Q: The target is Mini-ribonuclease 3 from Lachnospiraceae. Every structure and binding effect discussed here comes from computational modelling; none has been measured in an experiment.
Target sequence: MSLRLPPKDWTQYPPLSLAWIGDTVYDLIVRSVLLRRGMTNPDRLHRKASGIVNARSQAALMGRIRERLTEEERAVYRRGRNAKPAHKAKNAEIVEYLEATGFECLIGYLYLTRQYERLMELVREQLEA
Starting binder, which serves as the first template: MSEEFRRELEELFEELRKYLEGVEDLERPFFEWAKVAKSPEQEEFILSKFRKLVEGVKEIASQ

Co-folded model of the target and the binder:
């Protein structure tokens, strides 16, 4: 059975499940680009990809693209960002973790709704570095 | 790539196809990544990522 396109109300999709999908999809995109550029050494590939896909880097990218998101995309990001139980310390690591979860939720959403060109548009500058 | 690793990846993609159309767009990049793995640890990392993807899709499909 094929997964149906999400209804107009994307809030029917669990945000943490979207984030799980987005985590893997983004990692795969990053590694695919690096491999196409000739980085076939697995240790170098892993180190470079890890530096791009870690929570800190995802949070930084989220900050750079926030102004370019549509209202719907921003809502998906916020839903992912807010999906973890409240009551958090205000340290920077927790903020980065929540931002990364929102980013991954957005990526998972764009992937499942087949918005591949939009997905690549949002992450292109990070991959060109 | 070990035969066991390749078989496990193929099984995961078969599972994913039960829930999702257009899986071919993921399959090629995953196997390209898998081909450069040189240690059991690297193979297991790839499997863990793919299992996470499959579980995420299954969770959505069960809602």
């Amino acid at each position: 059975m094929s997964l149906r396109l999400p209804p107009k109300d994307w809030t029917q999709y669990p945000p943490l499940s979207l984030a799980w999908i987005g985590d893997t999809v983004y990692d795969l995109i990053v590694r695919s680009v690096l491999l196409r550029r000739g980085m076939t050494n697995p240790d170098r590939l892993h180190r470079k990809a890890s530096g791009i896909v870690n929570a800190r880097s995802q949070a930084a990218l989220m900050g750079r693209i926030r102004e370019r998101l549509t209202e719907e995309e921003r809502a998906v990001y916020r839903r992912g960002r807010n999906a973890k139980p409240a009551h958090k310390a205000k340290n920077a690591e927790i903020v980065e973790y929540l931002e990364a979860t929102g980013f991954e939720c957005l990526i998972g959403y764009l992937y499942l709704t087949r918005q591949y060109e939009r997905l690549m548009e949002l992450v292109r500058e990070q991959l060109e570095a | 790539m070990s035969e066991e690793f390749r078989r496990e990846l193929e099984e995961l993609f078969e599972e994913l196809r039960k829930y999702l159309e257009g899986v071919e767009d993921l399959e090629r990049p995953f196997f390209e990544w898998a081909k450069v793995a040189k240690s059991p640890e690297q193979e297991e990392f790839i499997l863990s990522k793919f299992r996470k993807l499959v579980e995420g899709v299954k969770e959505i499909a069960s809602q």
The first step is the replacement V36F, in the binder's second helix. How does the larger side chain fare?

A: The modelled interface deteriorates sharply, so the template keeps Val36. In the template, Val36 rests against the target's Leu35 and Thr40. With Phe36, the prediction no longer settles on a definite placement of the binder, so no new contacts can be read. A likely reason is size: phenylalanine is much bulkier than valine, and the space beside Leu35 and Thr40 may not admit it.

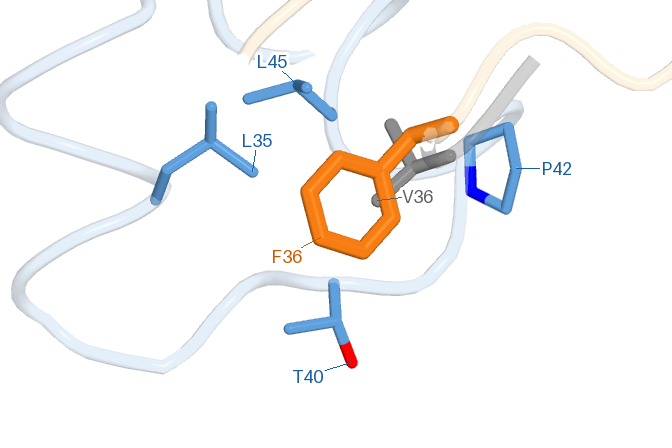
Close-up of V36F, with the old side chain in gray, the new one in orange and the target's Leu35, Thr40, Pro42 and Leu45 in blue. The close-ups each come from a single predicted structure, whose polar contacts are dashed; some don't hold up in repeat predictions, and the text doesn't count them.

Q: The next replacement is K49H, in the third helix. What does Lys49 do, and can histidine stand in for it?

A: The change is predicted to be heavily damaging, and Lys49 stays. This lysine forms salt bridges with two target acids, Asp23 and Asp27, and lies against Asp27, while its backbone hydrogen-bonds to Thr24. With His49 the model again gives no dependable placement to inspect. Histidine is shorter and mostly uncharged near neutral pH, so it probably answers the two aspartates less well.

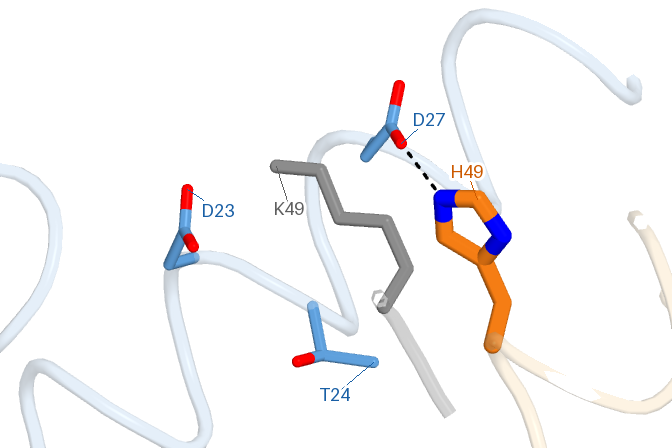
Close-up of K49H, showing the target's Asp23, Thr24 and Asp27.

Q: Three replacements now arrive together: R6E in the first helix, and F45Y and E59I in the third. What do they do as a set?

A: Together they improve the modelled interface, and all three enter the template. Position 6 has no lasting target contact before or after. Phe45 touches only the target's His46; Tyr45 keeps that contact, adds a hydrogen bond to Asp27 and lies against Arg31. Glu59 sits on Ser17, while Ile59 reaches both Ser17 and Trp20. The new contacts at 45 and 59 plausibly help, tyrosine's hydroxyl giving it a polar partner that phenylalanine lacks, but the step cannot divide the credit among the three.

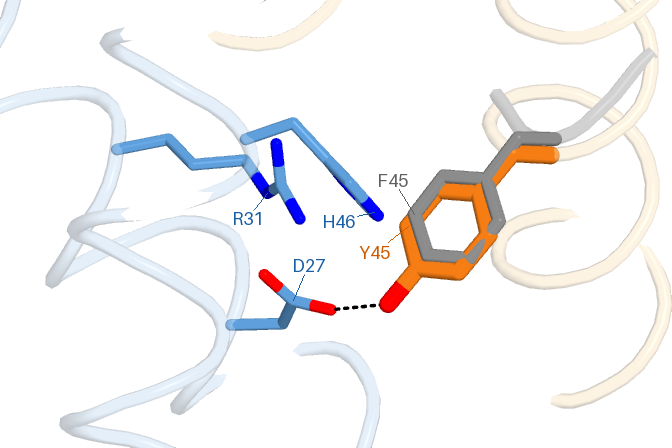
Close-up of F45Y, showing the target's Asp27, Arg31 and His46.

Q: Lys38 lies in the loop between the second and third helices. What follows from K38P?

A: A large predicted loss follows, and the template is unchanged. Lys38 lies along the target's Pro42; Pro38 has no lasting contact, and the whole binder shifts. Glu21 trades its backbone hydrogen bond to Arg114 for a salt bridge with the same residue. Leu26 leaves Tyr111 and Pro29 leaves Leu28, while Tyr45 gains contact with Asp27 and Lys49 with Leu28. Proline restricts the backbone, which may disturb this loop as well as removing the lysine side chain.

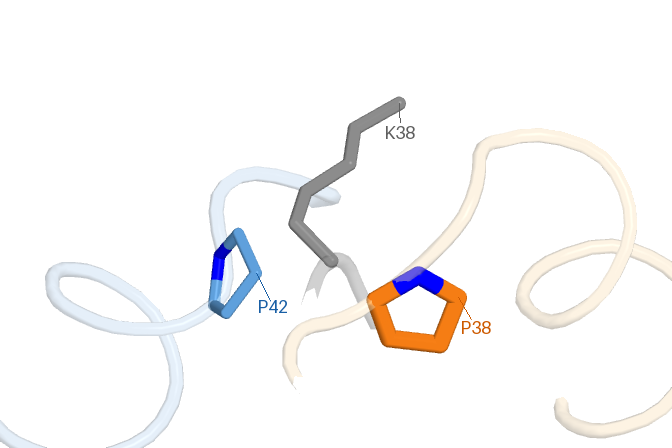
Close-up of K38P, with the old binder laid onto the new pose and the target's Pro42 shown.

Q: E8R reverses a charge in the first helix, at a position with no lasting target contact. Does it matter?

A: It does: the modelled interface improves, and Arg8 joins the template. Yet Arg8 has no lasting target contact either, and the only listed change elsewhere is a loss, as Leu26 no longer rests on the target's Leu28. The contacts therefore do not explain the gain.

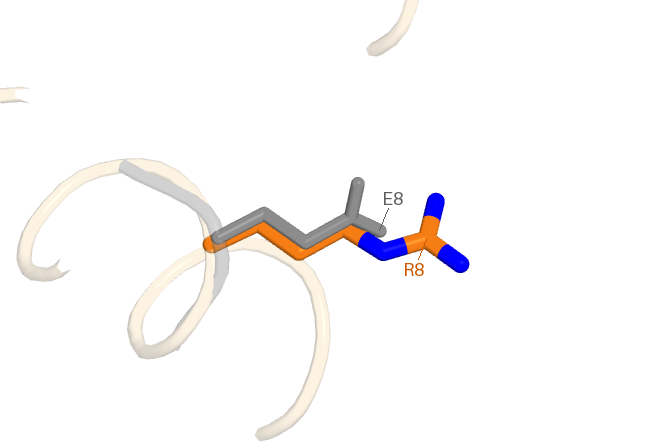
Close-up of E8R, where no target residue is close enough to be drawn.

Q: Pro29, in the second helix, sits against the target's Leu28. What if it is trimmed by P29A?

A: The predicted interface is essentially unchanged, and the template keeps Pro29. Ala29 still touches Leu28. Nearby, Leu26 regains contact with Leu28, and Leu20 moves from Tyr111 to Leu112. Alanine is small and nonpolar, which probably lets it occupy this spot without conflict.

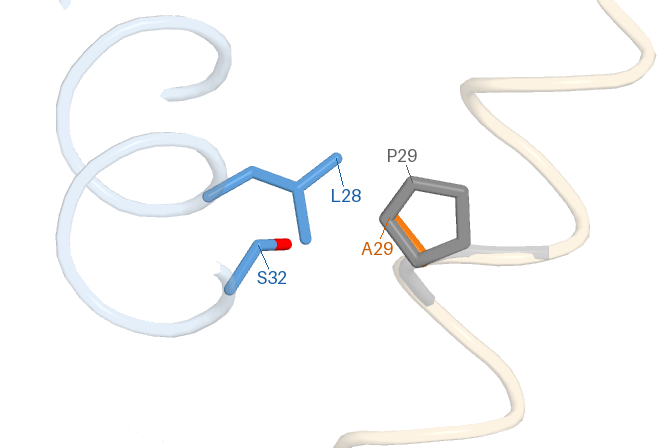
Close-up of P29A, showing the target's Leu28 and Ser32.

Q: Trp33, also in the second helix, lies against the target's Arg31. Will a smaller aromatic ring do, as in W33F?

A: The model predicts a severe deterioration, so Trp33 remains. With Phe33 the binder has no reliably predicted position, and the fate of the Arg31 contact cannot be read. Phenylalanine keeps the aromatic character but not the breadth of tryptophan, which suggests that size counts here.

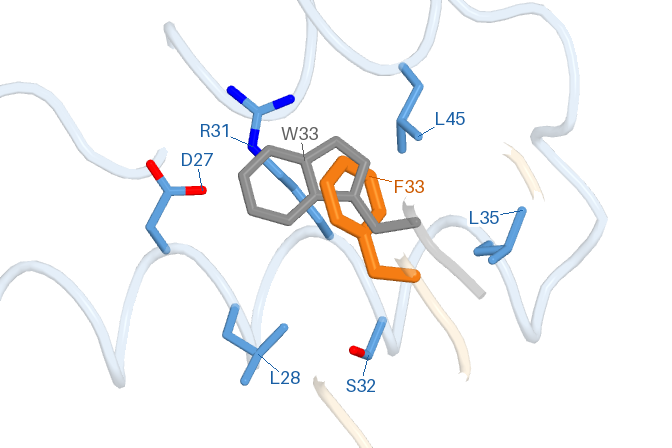
Close-up of W33F, showing the target's Asp27, Leu28, Arg31, Ser32, Leu35 and Leu45.

Q: Back at position 29, the replacement is P29V. How does valine compare with the template's proline?

A: Far less favorably: the modelled interface worsens by a wide margin, and Pro29 is retained. Val29 touches Leu28 as proline does and also reaches Ser32. Trp33 picks up Leu28 as well, while Leu20 loses Tyr111. That single loss hardly accounts for so large a drop, since P29A loses the same contact at no predicted cost. The contacts leave the result unexplained.

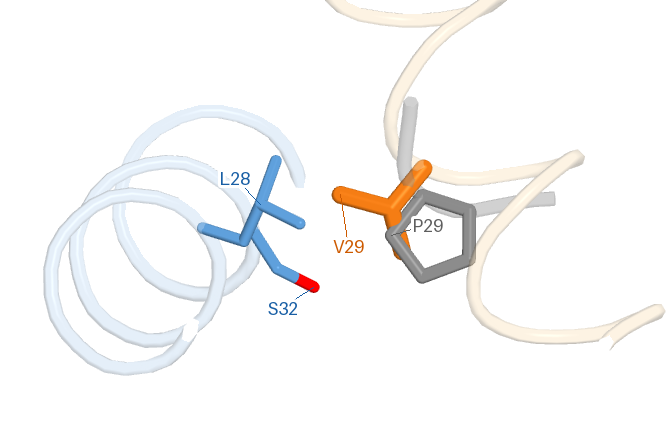
Close-up of P29V, showing the target's Leu28 and Ser32.

Q: Gln63 is the binder's final residue and rests on the target's Pro14. What does the greasier side chain of Q63L bring?

A: A predicted decline, plain but not drastic, so the template keeps Gln63. Leu63 holds on to Pro14 and adds Tyr13, so the contact list grows while the outcome worsens. One possible reason is that leucine gives up glutamine's polar group at an exposed chain end, but the contacts themselves do not show why.

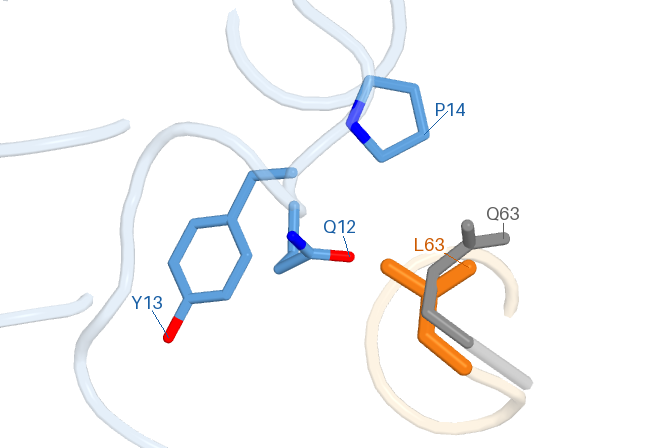
Close-up of Q63L, showing the target's Gln12, Tyr13 and Pro14.

Q: Another set of three: Y19F at the end of the first helix, L20Y in the loop after it, and I59V in the third helix. What is their joint effect?

A: Jointly they bring a steep predicted loss, and none is carried forward. Residue 19 only brushes the target's N-terminal stretch in either form. Tyr20 keeps Leu20's contact with Tyr111, adds Leu5 and Leu112, and hydrogen-bonds to the backbone of Tyr111. Val59 keeps Ser17 but loses Trp20. Elsewhere Asp25 gains contact and a hydrogen bond with Tyr116, and Glu32 a salt bridge with the target's Arg36. The smaller Val59 may contribute to the decline, but the set cannot show which replacement is responsible.

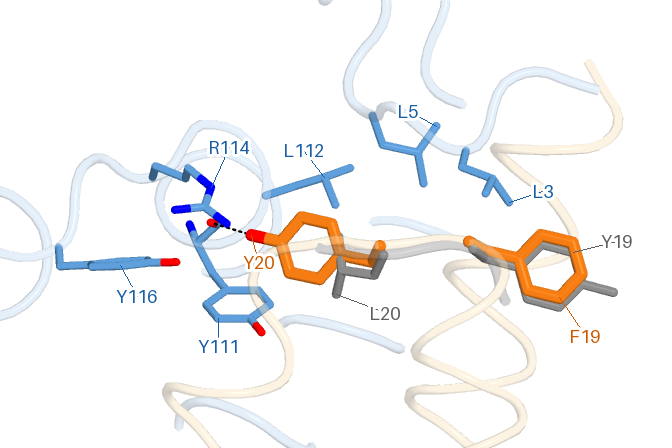
Close-up of L20Y and Y19F, showing the target's Leu3, Leu5, Tyr111, Leu112, Arg114 and Tyr116.

Q: W33E puts an acid where Trp33 meets the target's Arg31. Could charge replace the aromatic surface?

A: Not according to the model, which shows the interface much weakened; Trp33 stays. Glu33 forms a salt bridge with a different arginine, the target's Arg36, and touches Ser32, but the Arg31 contact is gone. Pro29 also loses Leu28, Phe30 loses Thr24 and Val36 loses Thr40. Lys18, Leu20 and Leu26 gain contacts with Arg4, Arg114 and Tyr116 respectively. The new ion pair probably does not make up for the broad aromatic side chain.

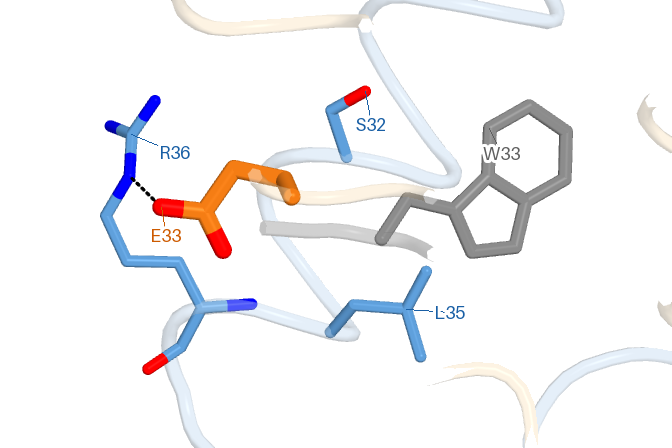
Close-up of W33E, with the old binder laid onto the new pose and the target's Ser32, Leu35 and Arg36 shown.

Q: In the loop at position 38, K38R swaps one basic side chain for another. What changes?

A: Almost nothing: the predicted interface holds level, and the template keeps Lys38. Arg38 lies against the target's Pro42 just as lysine does. Both side chains are long and positively charged, which likely explains why they are interchangeable here.

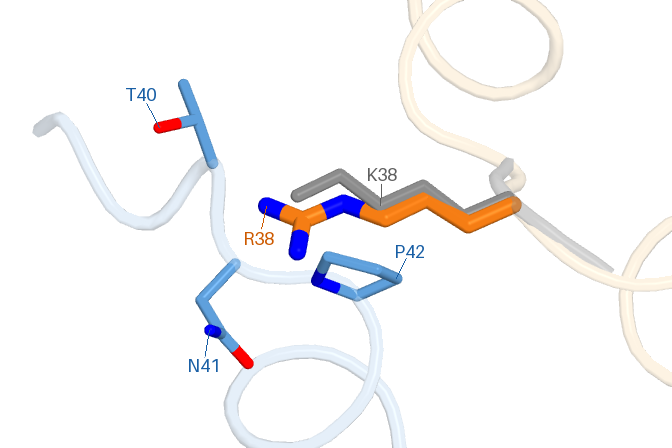
Close-up of K38R, showing the target's Thr40, Asn41 and Pro42.

Q: Leu20, in the loop after the first helix, touches the target's Tyr111. What does the charged side chain of L20R do there?

A: It costs the modelled interface a great deal, and Leu20 is kept. Arg20 leaves Tyr111 and only grazes Ser2 and Leu3. Leu26 and Trp33 both gain Leu28, but Lys49 loses its contact with Asp27. Leucine's nonpolar surface probably suits the space beside Tyr111 better than a charged side chain does.

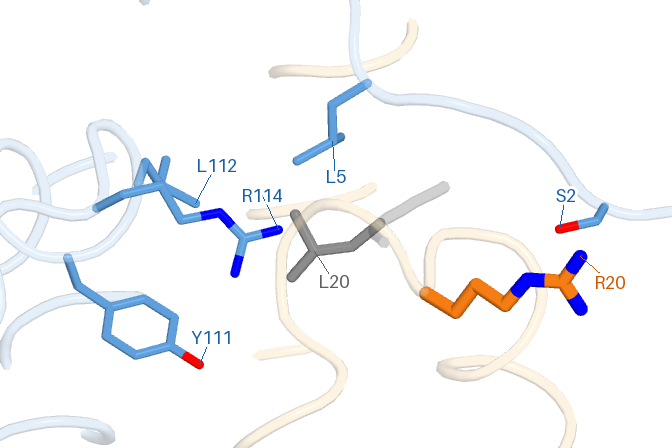
Close-up of L20R, showing the target's Ser2, Leu5, Tyr111, Leu112 and Arg114.

Q: Gln42, early in the third helix, touches the target's Pro42 and hydrogen-bonds to Asp43. What remains after Q42V?

A: The contact with Pro42 remains, but the modelled interface deteriorates badly, and Gln42 stays in the template. Valine cannot form the side-chain hydrogen bond to Asp43, a likely part of the loss. Other contacts move too: Glu21 loses its backbone hydrogen bond to Arg114, Phe30 loses Thr24, and Pro29 exchanges Leu28 for Ser32. Leu26 gains Leu28, and the backbone of Asp25 gains a hydrogen bond to the target's Arg36.

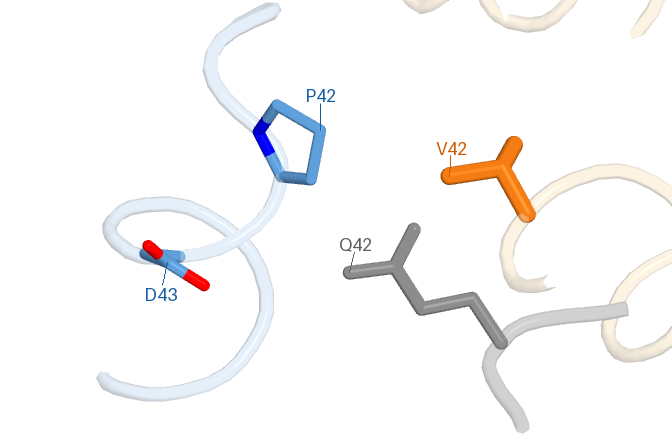
Close-up of Q42V, showing the target's Pro42 and Asp43.

Q: Phe50, in the third helix, makes only glancing contact with the target's Thr24. What does F50L do?

A: The predicted interface gets better, and Leu50 enters the template. Its own contact with Thr24 is as slight as before. The one listed gain is elsewhere, where Tyr45 now lies against Arg31. That may help, but the contacts do not show how the smaller side chain at 50 brings it about.

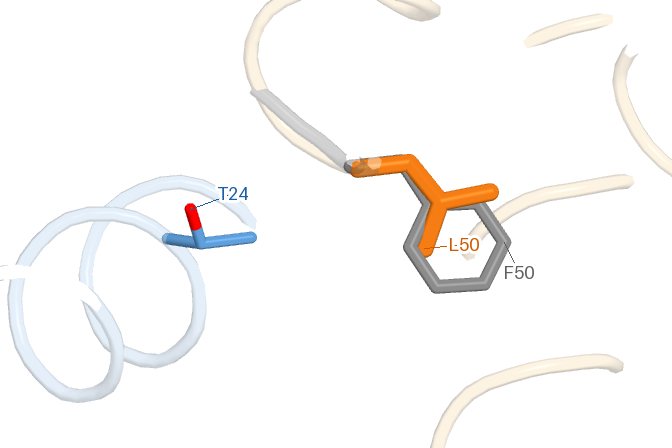
Close-up of F50L, showing the target's Thr24.

Q: The next set is L20R in the loop, with Y45I and V54I in the third helix. How does it compare with the new template?

A: The comparison is strongly unfavorable in the model, and all three are dropped. Arg20 again leaves Tyr111, now just grazing Leu3. Ile45 loses the hydrogen bond to Asp27 and the contact with Arg31, keeping only a trace of His46. Position 54 has no lasting target contact in either form. Losing polar and aromatic character at 45 may well hurt, but L20R is damaging by itself in the earlier step, so the shares cannot be separated.

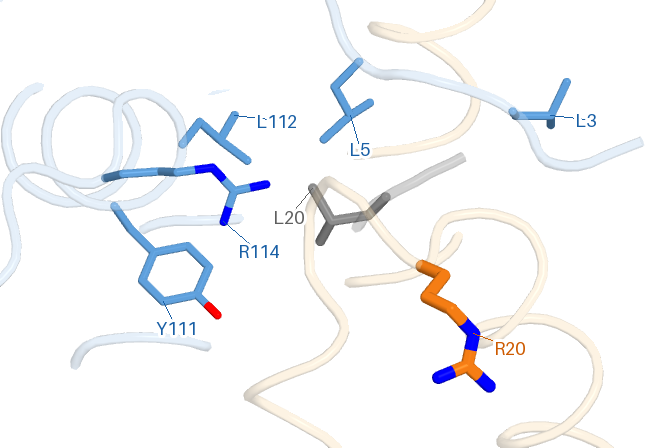
Close-up of L20R from this set, showing the target's Leu3, Leu5, Tyr111, Leu112 and Arg114.

Q: L20E tests the opposite charge at the same loop position. Does an acid fit better than leucine?

A: No, the modelled interface deteriorates, clearly though not drastically, and Leu20 remains. Glu20 gives up Tyr111 for faint contact with Leu3 and Arg114, and Ile60 loses Leu18. Even with an arginine nearby, a charged side chain seems a poor substitute for leucine's nonpolar one.

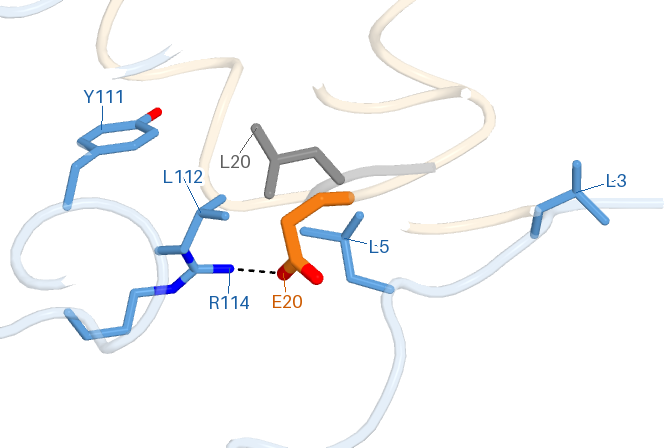
Close-up of L20E, showing the target's Leu3, Leu5, Tyr111, Leu112 and Arg114.

Q: L26I, in the second helix, exchanges two side chains of the same size. Leu26 touches the target's Leu28 and Tyr111. Is the difference in shape felt?

A: Hardly: the predicted interface is about as good as before, and the template keeps Leu26. Ile26 touches the same two residues. Both side chains are nonpolar and equal in size, which probably accounts for the tie.

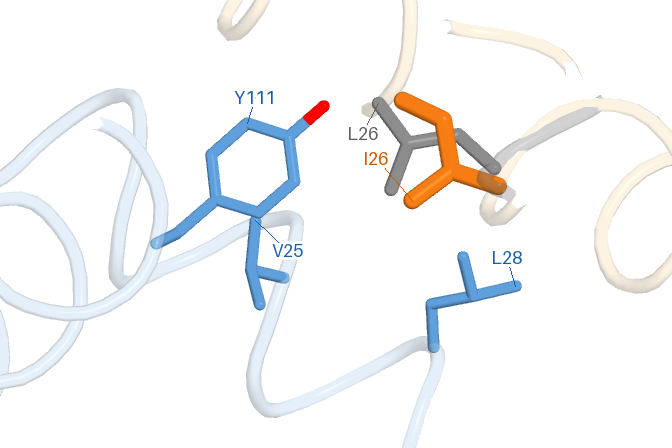
Close-up of L26I, showing the target's Val25, Leu28 and Tyr111.

Q: Which design stands as the overall best, and how does it differ from the start?

A: It is the template formed when F50L is accepted. It carries R6E, E8R, F45Y, F50L and E59I, and its modelled interface is far better than the starting one, with a confidently predicted pose.
Final binder: MSEEFERRLEELFEELRKYLEGVEDLERPFFEWAKVAKSPEQEEYILSKLRKLVEGVKIIASQ

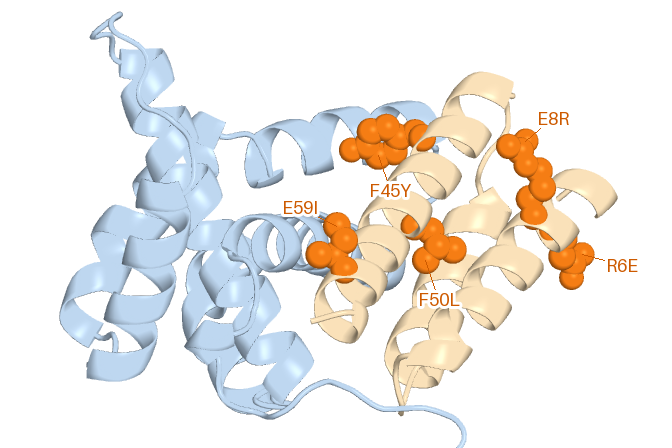
The whole final complex, with the target in pale blue, the binder in pale orange and the side chains that differ from the start as orange spheres.

Q: What, then, does this target want from a binder?

A: The predictions favor a broad aromatic at 33, where tryptophan meets Arg31 and neither phenylalanine nor glutamate replaces it. They favor nonpolar side chains at 20 and 26, facing Tyr111: leucine at 20, where either charge is costly, and leucine or isoleucine at 26. Position 36 suits compact valine, not phenylalanine. At 29, proline and alanine serve equally, while valine is best avoided.

Polar partners matter too. Lys49 answers Asp23 and Asp27, and histidine is a poor stand-in. Gln42 pairs with Asp43, which valine cannot do. Position 38 accepts lysine or arginine beside Pro42, but not proline. Glutamine is preferred to leucine at 63, though the contacts do not say why.

Tyr45 and Ile59 belong to a favorable set, so their separate worth remains open. The gains from Arg8 and Leu50 are not explained by their own contacts. The modelled trend also warns against counting contacts alone: Val29 and Leu63 each touch more of the target than the residue they replace, yet both are predicted to weaken the interface.